The target is an SH3 domain-containing protein from Streptomyces, and the sequence used here may be just one domain of it. The site of interest is a group of short strands and the loops beside them, a mix of hydrophobic, polar and acidic residues.

Target sequence: MTKRSRPAAAAGLALGAALSLLGTAGTAEAAPAGTNGHATTVQAHSNLRDAPRTNSRIWGTTTKVTEAGVECYTRGQRVTAGGYTTDVWYLGTVIDYDIGHIYNNVWMWGGNVNVGADPAPGIPAC

The binder is a 113-residue nanobody, numbered straight along its chain rather than by an antibody scheme.

Starting sequence: QVQLQESGGGLVQAGGSLRLSCAASGNIRSLGSMGWYRQAPGKEREFVAAILSNGNTLYADSVKGRFTISRDNAKNTVYLQMNSLKPEDTAVYYCASIVDGYWGQGTQVTVSS

Co-folded model of the target and the binder:
């Protein structure tokens, strides 16, 4: 389901309750990490980059629809592809089971990330 | 909602061993790919090891040959066996559901020289 794929974000919105609840609101210390991931997929033939722009290093390129977890978004280079335009980019993790590899801390152009809207509800800004 | 709880951390001398556990509870269908990450003071969190949903394992270069990740699906628990520990392994260790974004609270590992 692509429009860039609009899988209505049926995905597990991570409720970051545990870490947020124990991180003691209002202190300068960050709560422990790990409550904001959003499971989704990224389209085939999507570049996994080191920055939210197209003139950035590519760590890898997906060959099929691939499992991903999104931590946060930012507004970067505005890109138009396949009739869709967005300046939203997602930072996250992509699992490539075919080569047995995990891409950590990679940027994905929002048009390739199957989270519904850009920015997706429930995914925080970085 | 899934909750992850790490245990097994502590203080150990260099060359020693620790076994970390990560127990998952809550509305678990399948844990999928699970991993261990660590964060030393003043540093970014870094990948340590993963066990993928197909059973394959992956390791950061800095721990290959010393650390072993495994899982017990009947107990919804993931383990990290850490051998030949070095002071550089000192960190808070976090268990994670890699793509679902659930994280544990962390367990401290301190390796004295």
């Amino acid at each position: 389901m692509t429009k860039r794929s609009r899988p209505a974000a049926a995905a597990g919105l991570a409720l970051g309750a545990a870490l947020s609840l124990l991180g003691t609101a209002g202190t300068a210390e960050a709560a422990p990490a790990g409550t904001n991931g959003h499971a989704t997929t990224v389209q085939a033939h999507s570049n996994l980059r080191d920055a939210p722009r197209t003139n950035s290093r590519i760590w890898g390129t997906t060959t099929k629809v691939t499992e991903a977890g999104v931590e946060c978004y930012t507004r970067g280079q505005r890109v138009t592809a396949g009739g869709y335009t967005t300046d939203v980019w997602y930072l996250g993790t992509v699992i490539d089971y075919d080569i047995g590899h995990i891409y950590n801390n990679v940027w994905m152009w929002g048009g390739n990330v199957n989270v519904g809207a850009d920015p997706a509800p429930g995914i925080p800004a970085c | 909602q899934v909750q992850l709880q790490e245990s097994g951390g502590g203080l150990v001398q260099a060359g020693g061993s620790l076994r970390l556990s990560c127990a998952a509870s809550g509305n678990i269908r399948s844990l999928g790919s699970m991993g261990w990450y660590r964060q030393a003071p003043g540093k970014e969190r870094e990948f340590v090891a993963a066990i993928l949903s197909n059973g394959n394992t992956l390791y950061a270069d800095s721990v290959k040959g010393r650390f072993t990740i495994s899982r017990d699906n009947a107990k919804n628990t993931v383990y990290l066996q850490m051998n030949s520990l070095k002071p550089e392994d000192t960190a808070v260790y976090y268990c994670a559901s890699i793509v679902d974004g659930y994280w544990g609270q962390g367990t401290q590992v301190t390796v004295s020289s």

Every structure and binding effect below is a model's estimate, and none has been measured. Each mutant is compared with the parent sequence, meaning the best design up to that point. At the outset, the model cannot place the nanobody on the target with any confidence.

Following L58K in CDR2 and Y102L in CDR3, predicted binding to the target is reduced. One replacement adds a positive charge and the other removes an aromatic ring. Neither parent nor mutant docks reliably, so there are no contacts to explain the drop, and the starting sequence stays.

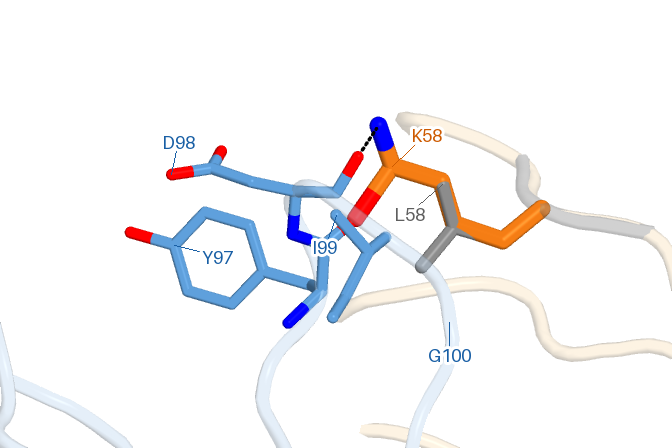
L58K near target Tyr97 to Gly100, with the old binder laid onto the new pose, the old side chain in gray, the new one in orange and target residues in blue. In every panel, a dashed line is a polar contact in that particular model; the discussion ignores those that don't recur across predictions.

The next change pairs V99T with G101D, and the modelled hold on the target is looser. Both make CDR3 more polar, but the binder still has no dependable position and their effects cannot be separated. Both are dropped.

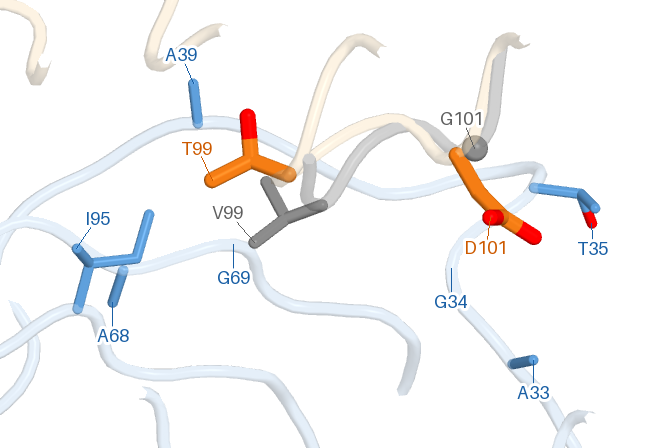
V99T and G101D with target Thr35, Ala39, Ala68 and Ile95, the old binder laid onto the new pose.

Evaluated on its own, L52F helps predicted binding. Where the leucine version had no settled pose, the binder now docks, with Phe52 of CDR2 resting against target Ile95, Tyr97, Gly100 and Ile102. A broad, flat ring probably covers this hydrophobic patch better than leucine can. This mutant becomes the parent sequence.

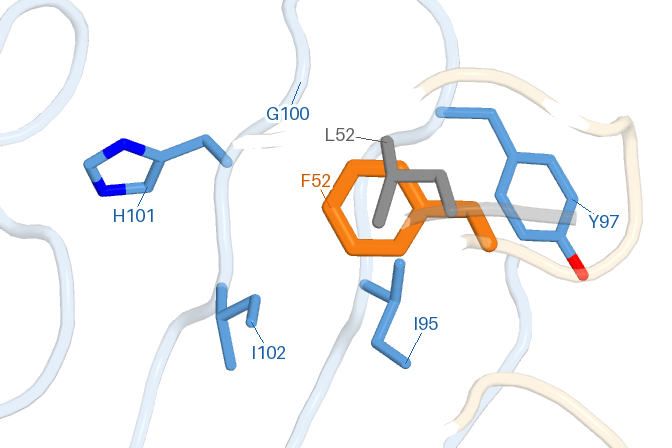
L52F with target Ile95, Tyr97, Gly100 and Ile102.

S33F, in CDR1, probably makes a far worse binder. In the parent, Ser33 hydrogen bonds to target Glu67 through both its backbone and its side chain. Phenylalanine has no hydroxyl to offer and needs much more room, and the model loses confidence in the pose.

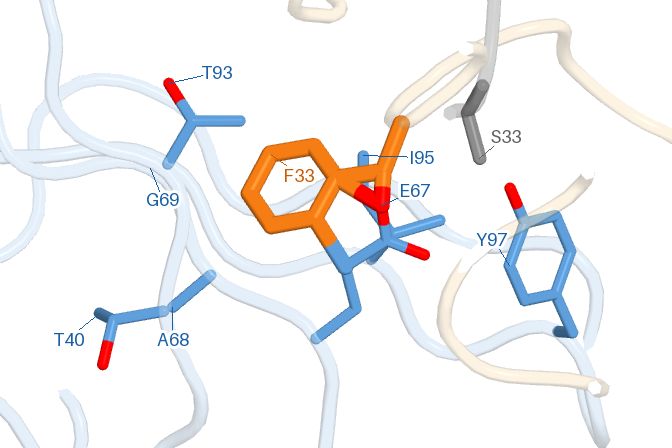
S33F with target Glu67, Ile95 and Tyr97.

Variant S33D is predicted to lower affinity sharply. Aspartate is much closer to serine in size, but it would put a negative charge beside target Glu67, and again no reliable complex forms. Together, these two mutants suggest that the position needs a small hydrogen bond donor, so Ser33 stays.

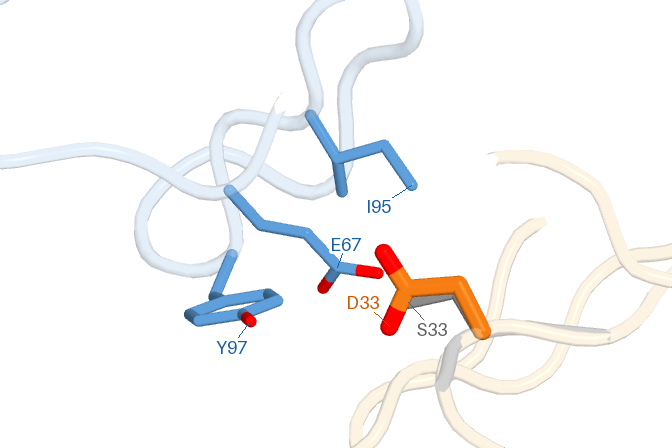
S33D laid onto the earlier design's pose, with target Glu67, Ile95 and Tyr97.

Adding F52Y to the binder should make binding weaker. Tyrosine differs only by a hydroxyl, yet the pose that set Phe52 against the target's hydrophobic patch becomes uncertain. The patch may have no room or partner for a polar tip, and phenylalanine is kept.

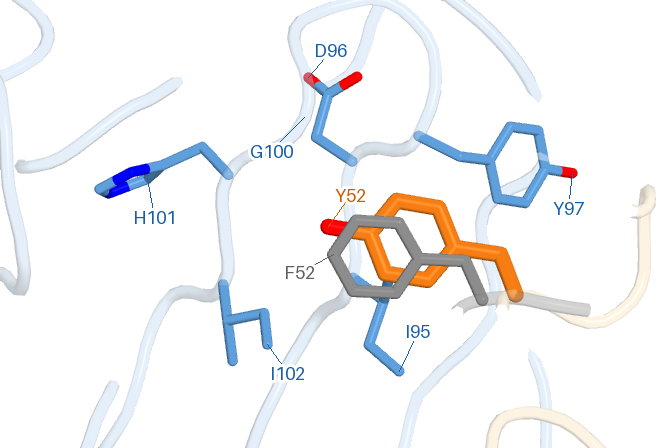
F52Y with target Ile95, Tyr97, Gly100 and Ile102.

With I98L and V99I together in CDR3, predicted binding is reduced. The parent's Ile98 lies against target Ile95 and Ile102, while Val99 nestles among Ala39, Glu67, Ala68, Gly69 and Ile95. Both replacements preserve hydrophobicity, but the mutant has no trustworthy pose. Either could be responsible, and neither is kept.

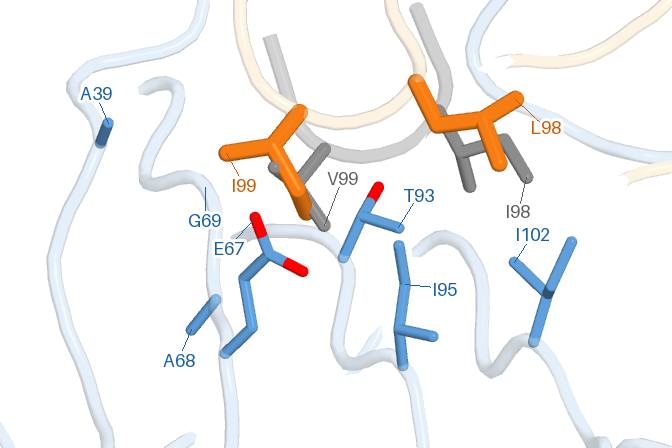
I98L and V99I with target Ala39, Glu67, Ile95 and Ile102.

Taking I98L alone, the computed hold on the target is looser. Moving the side chain's branch point is enough to unsettle the docking, which suggests that isoleucine's particular shape suits target Ile95 and Ile102. Ile98 stays, and the effect of V99I alone remains unknown.

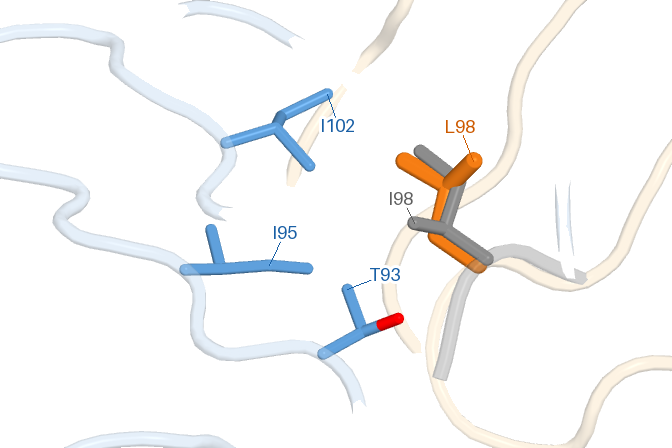
I98L laid onto the earlier design's pose, with target Thr93, Ile95 and Ile102.

When G101I is evaluated, it hurts predicted binding badly. The binder's Gly101 only brushes the target loop at Ala33, Gly34, Thr35 and Gly37, and with isoleucine there the model finds no convincing pose. CDR3 may need glycine for its flexibility or its small size, and the replacement is discarded.

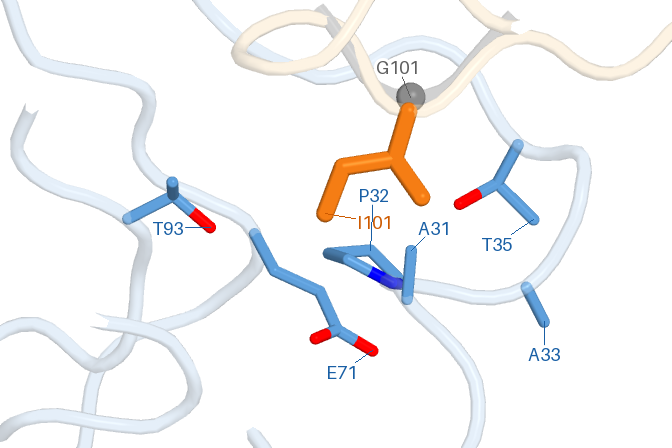
G101I laid onto the earlier design's pose, with target Pro32, Ala33 and Thr35.

Y102R is probably a neutral change. The binder's Tyr102 grazes target Thr35, whereas arginine forms a hydrogen bond with Asn36. A bond at the edge of an interface competes with water, which may be why it brings no clear gain. The parent sequence keeps its tyrosine.

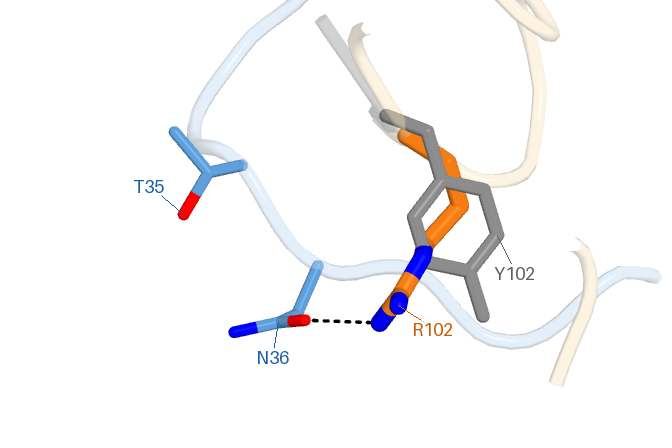
Y102R with target Thr35 and Asn36.

Variant G32R is predicted to enhance affinity. Gly32 in CDR1 makes only glancing contact with target Glu67, while arginine reaches over to lie against Ala39. The pose shifts, and the binder's Asp100 comes to rest on target Gly37. No salt bridge appears in this mutant, so the added contact surface is the likelier explanation. Arg32 is carried forward.

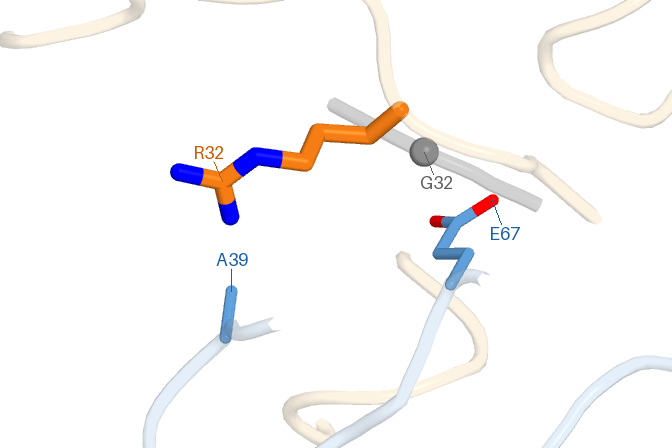
G32R with target Ala39 and Glu67.

Adding V99T to this parent should make binding much tighter. Threonine is nearly the same shape as valine, so it keeps the packing against target Glu67, Ala68, Gly69 and Ile95. It also touches Thr93 and adds a hydrogen bond to Glu67. The pose shifts again, and the binder's Arg32 now forms a salt bridge with Glu67 and a hydrogen bond to the backbone of target Thr40.

These gains seem to outweigh the loss of the binder's Ser53 bond to Glu67 and its Asp100 contacts with Gly37, and the mutant becomes the parent. V99T appeared earlier in a mutant that fared worse, but that one also carried G101D and lacked Phe52 and Arg32.

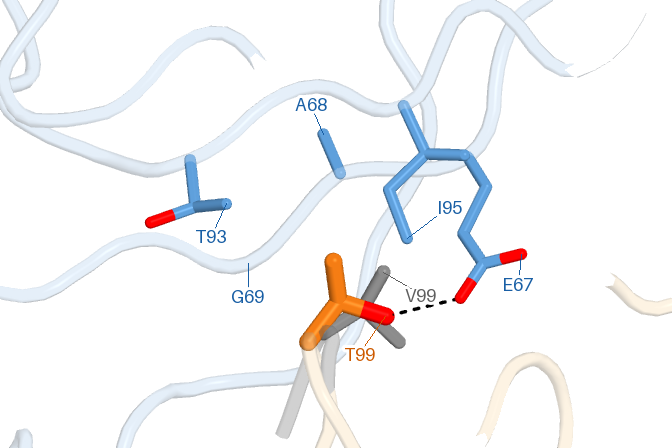
V99T with target Glu67, Ala68, Gly69, Thr93 and Ile95, the old binder laid onto the new pose.

Following S53W in CDR2, predicted binding is greatly reduced. Ser53 sits at the fringe of target Glu67 and Tyr97. Tryptophan does pack against Tyr97, but the binder's Thr99 loses touch with target Thr93. The large ring may disturb the fit elsewhere, though the contacts hardly account for so big a drop. Serine stays.

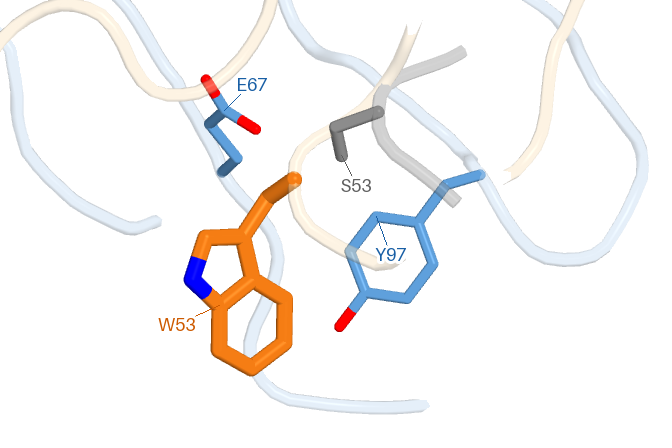
S53W with target Glu67 and Tyr97.

The change to CDR2 in the next mutant is N56R, and the modelled grip is tighter. Asn56 hydrogen bonds to the backbone of target Tyr97. Arginine keeps that bond, adds one to the backbone of Asp98, and lies along Ile99 and Gly100. Its length and multiple donors appear well suited to this loop. The pose adjusts, letting the binder's Ser53 hydrogen bond to Tyr97, and Arg56 joins the parent sequence.

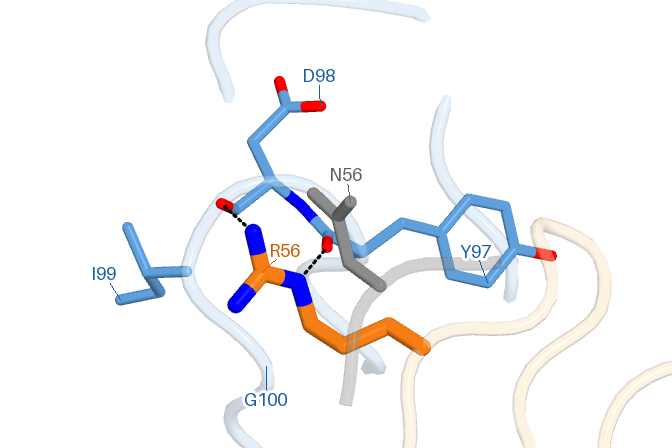
N56R with target Tyr97, Asp98, Ile99 and Gly100.

Evaluating F52G shows that it hurts predicted binding. Glycine makes a backbone hydrogen bond to target Tyr97 but gives up all of the ring's packing. As the binder shifts, Arg32 and Ser33 pick up some packing of their own. However, Arg32 loses its salt bridge to target Glu67 and a bond to the Ala68 backbone, and Ser53 loses its bond to Tyr97. Phe52 seems to help position the rest of the interface, and it is retained.

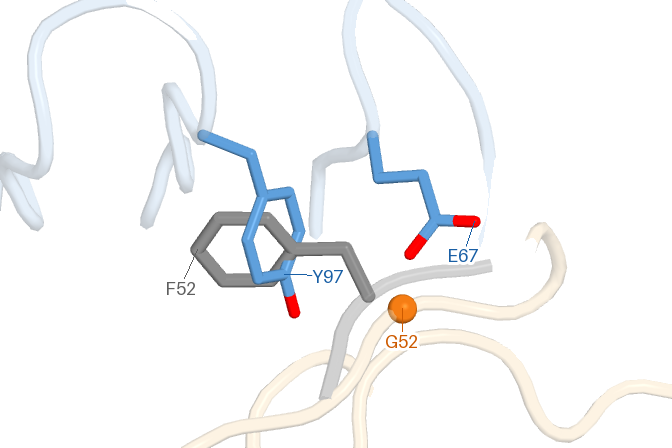
F52G with target Glu67 and Tyr97, the old binder laid onto the new pose.

The combination of R29L and D100G is probably a worse binder. Position 29 in CDR1 makes no lasting target contact with either side chain. The binder's Asp100 rests on target Ala39 with its negative charge close to Glu67, and glycine removes that charge while forming a backbone hydrogen bond with Gly37. Elsewhere, binder Ser33 gains contact with Ile95 and Thr99 loses contact with Thr93. These mixed changes do not clearly explain the decline, and the pair is dropped.

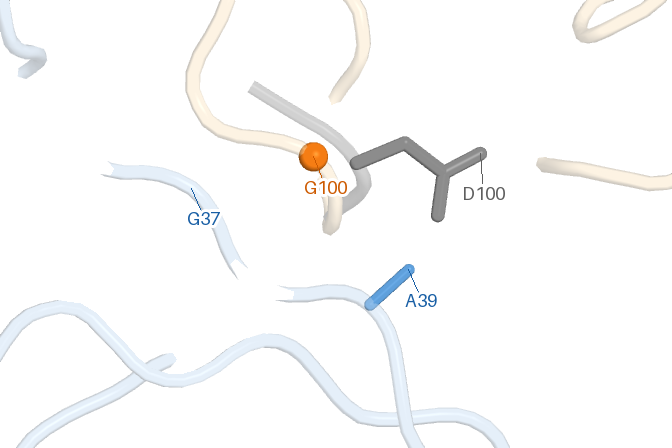
D100G with target Gly37 and Ala39.

Variant S53W, now made in the parent carrying Arg56, is predicted to lower affinity. Here Ser53 both hydrogen bonds to target Tyr97 and packs against it, while tryptophan keeps only the packing. Since tryptophan also fared poorly when there was no such bond to lose, its bulk is the more consistent explanation. The parent is unchanged.

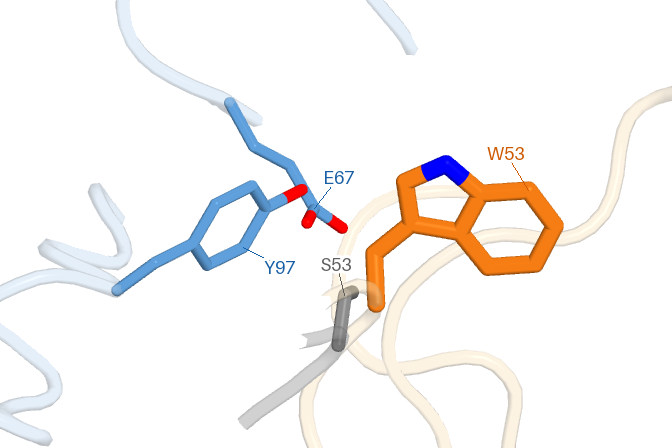
S53W with target Glu67 and Tyr97.

Adding S53M and D100G together should make binding tighter. Methionine gives up serine's hydrogen bond but still packs on target Tyr97, and its flexible chain may fit where tryptophan's rigid ring does not. The binder's Gly100 lightly contacts target Gly37 and Ala39 and no longer sets a negative charge near Glu67, while Arg32 regains its packing on Ala39. Neither replacement is tested alone, so the gain belongs to the pair, and both are kept.

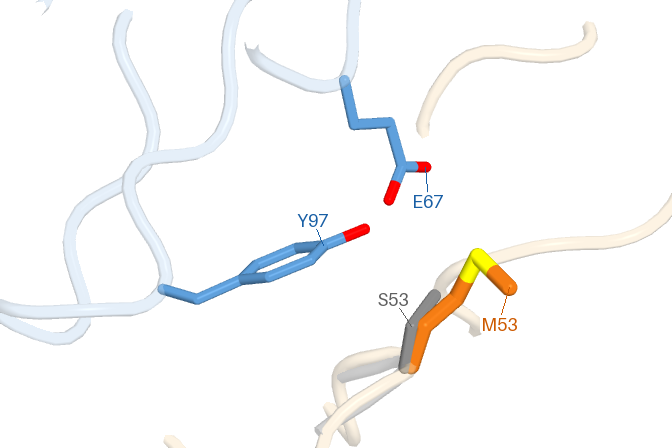
S53M with target Glu67 and Tyr97.

That mutant is the best design of the run. It carries G32R, L52F, S53M, N56R, V99T and D100G, has a confidently modelled interface, and is predicted to bind far better than the starting nanobody.

Final sequence: QVQLQESGGGLVQAGGSLRLSCAASGNIRSLRSMGWYRQAPGKEREFVAAIFMNGRTLYADSVKGRFTISRDNAKNTVYLQMNSLKPEDTAVYYCASITGGYWGQGTQVTVSS

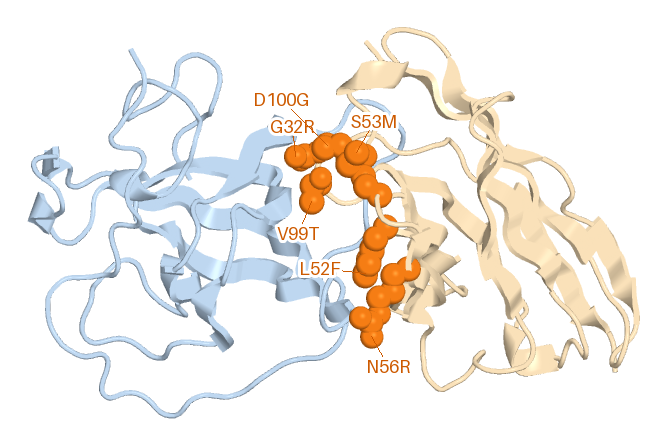
The final complex, with the target in pale blue, the binder in pale orange and side chains that differ from the start as orange spheres.

The predictions favor a binder that covers the target's hydrophobic patch at Ile95, Tyr97, Gly100 and Ile102. Phenylalanine at binder position 52 and isoleucine at 98 suit it best among the residues tried, with Leu58 and framework Phe47 alongside. They also favor surrounding target Glu67 with hydrogen bond donors and positive charge: a small serine at 33, a valine-shaped threonine at 99 and an arginine at 32. A second arginine, at 56, engages the backbone of the target's Tyr97 and Asp98, while binder Met53 and Asn54 rest on Tyr97. Met53 and Gly100 in the binder are supported only as a pair.

The models disfavor a bulky or acidic residue at binder position 33, tryptophan at 53, isoleucine in place of Gly101, and removing the ring at 52. Even F52Y and I98L are predicted to weaken binding, so on this target's hydrophobic patch, exact shape appears to matter as much as general chemistry.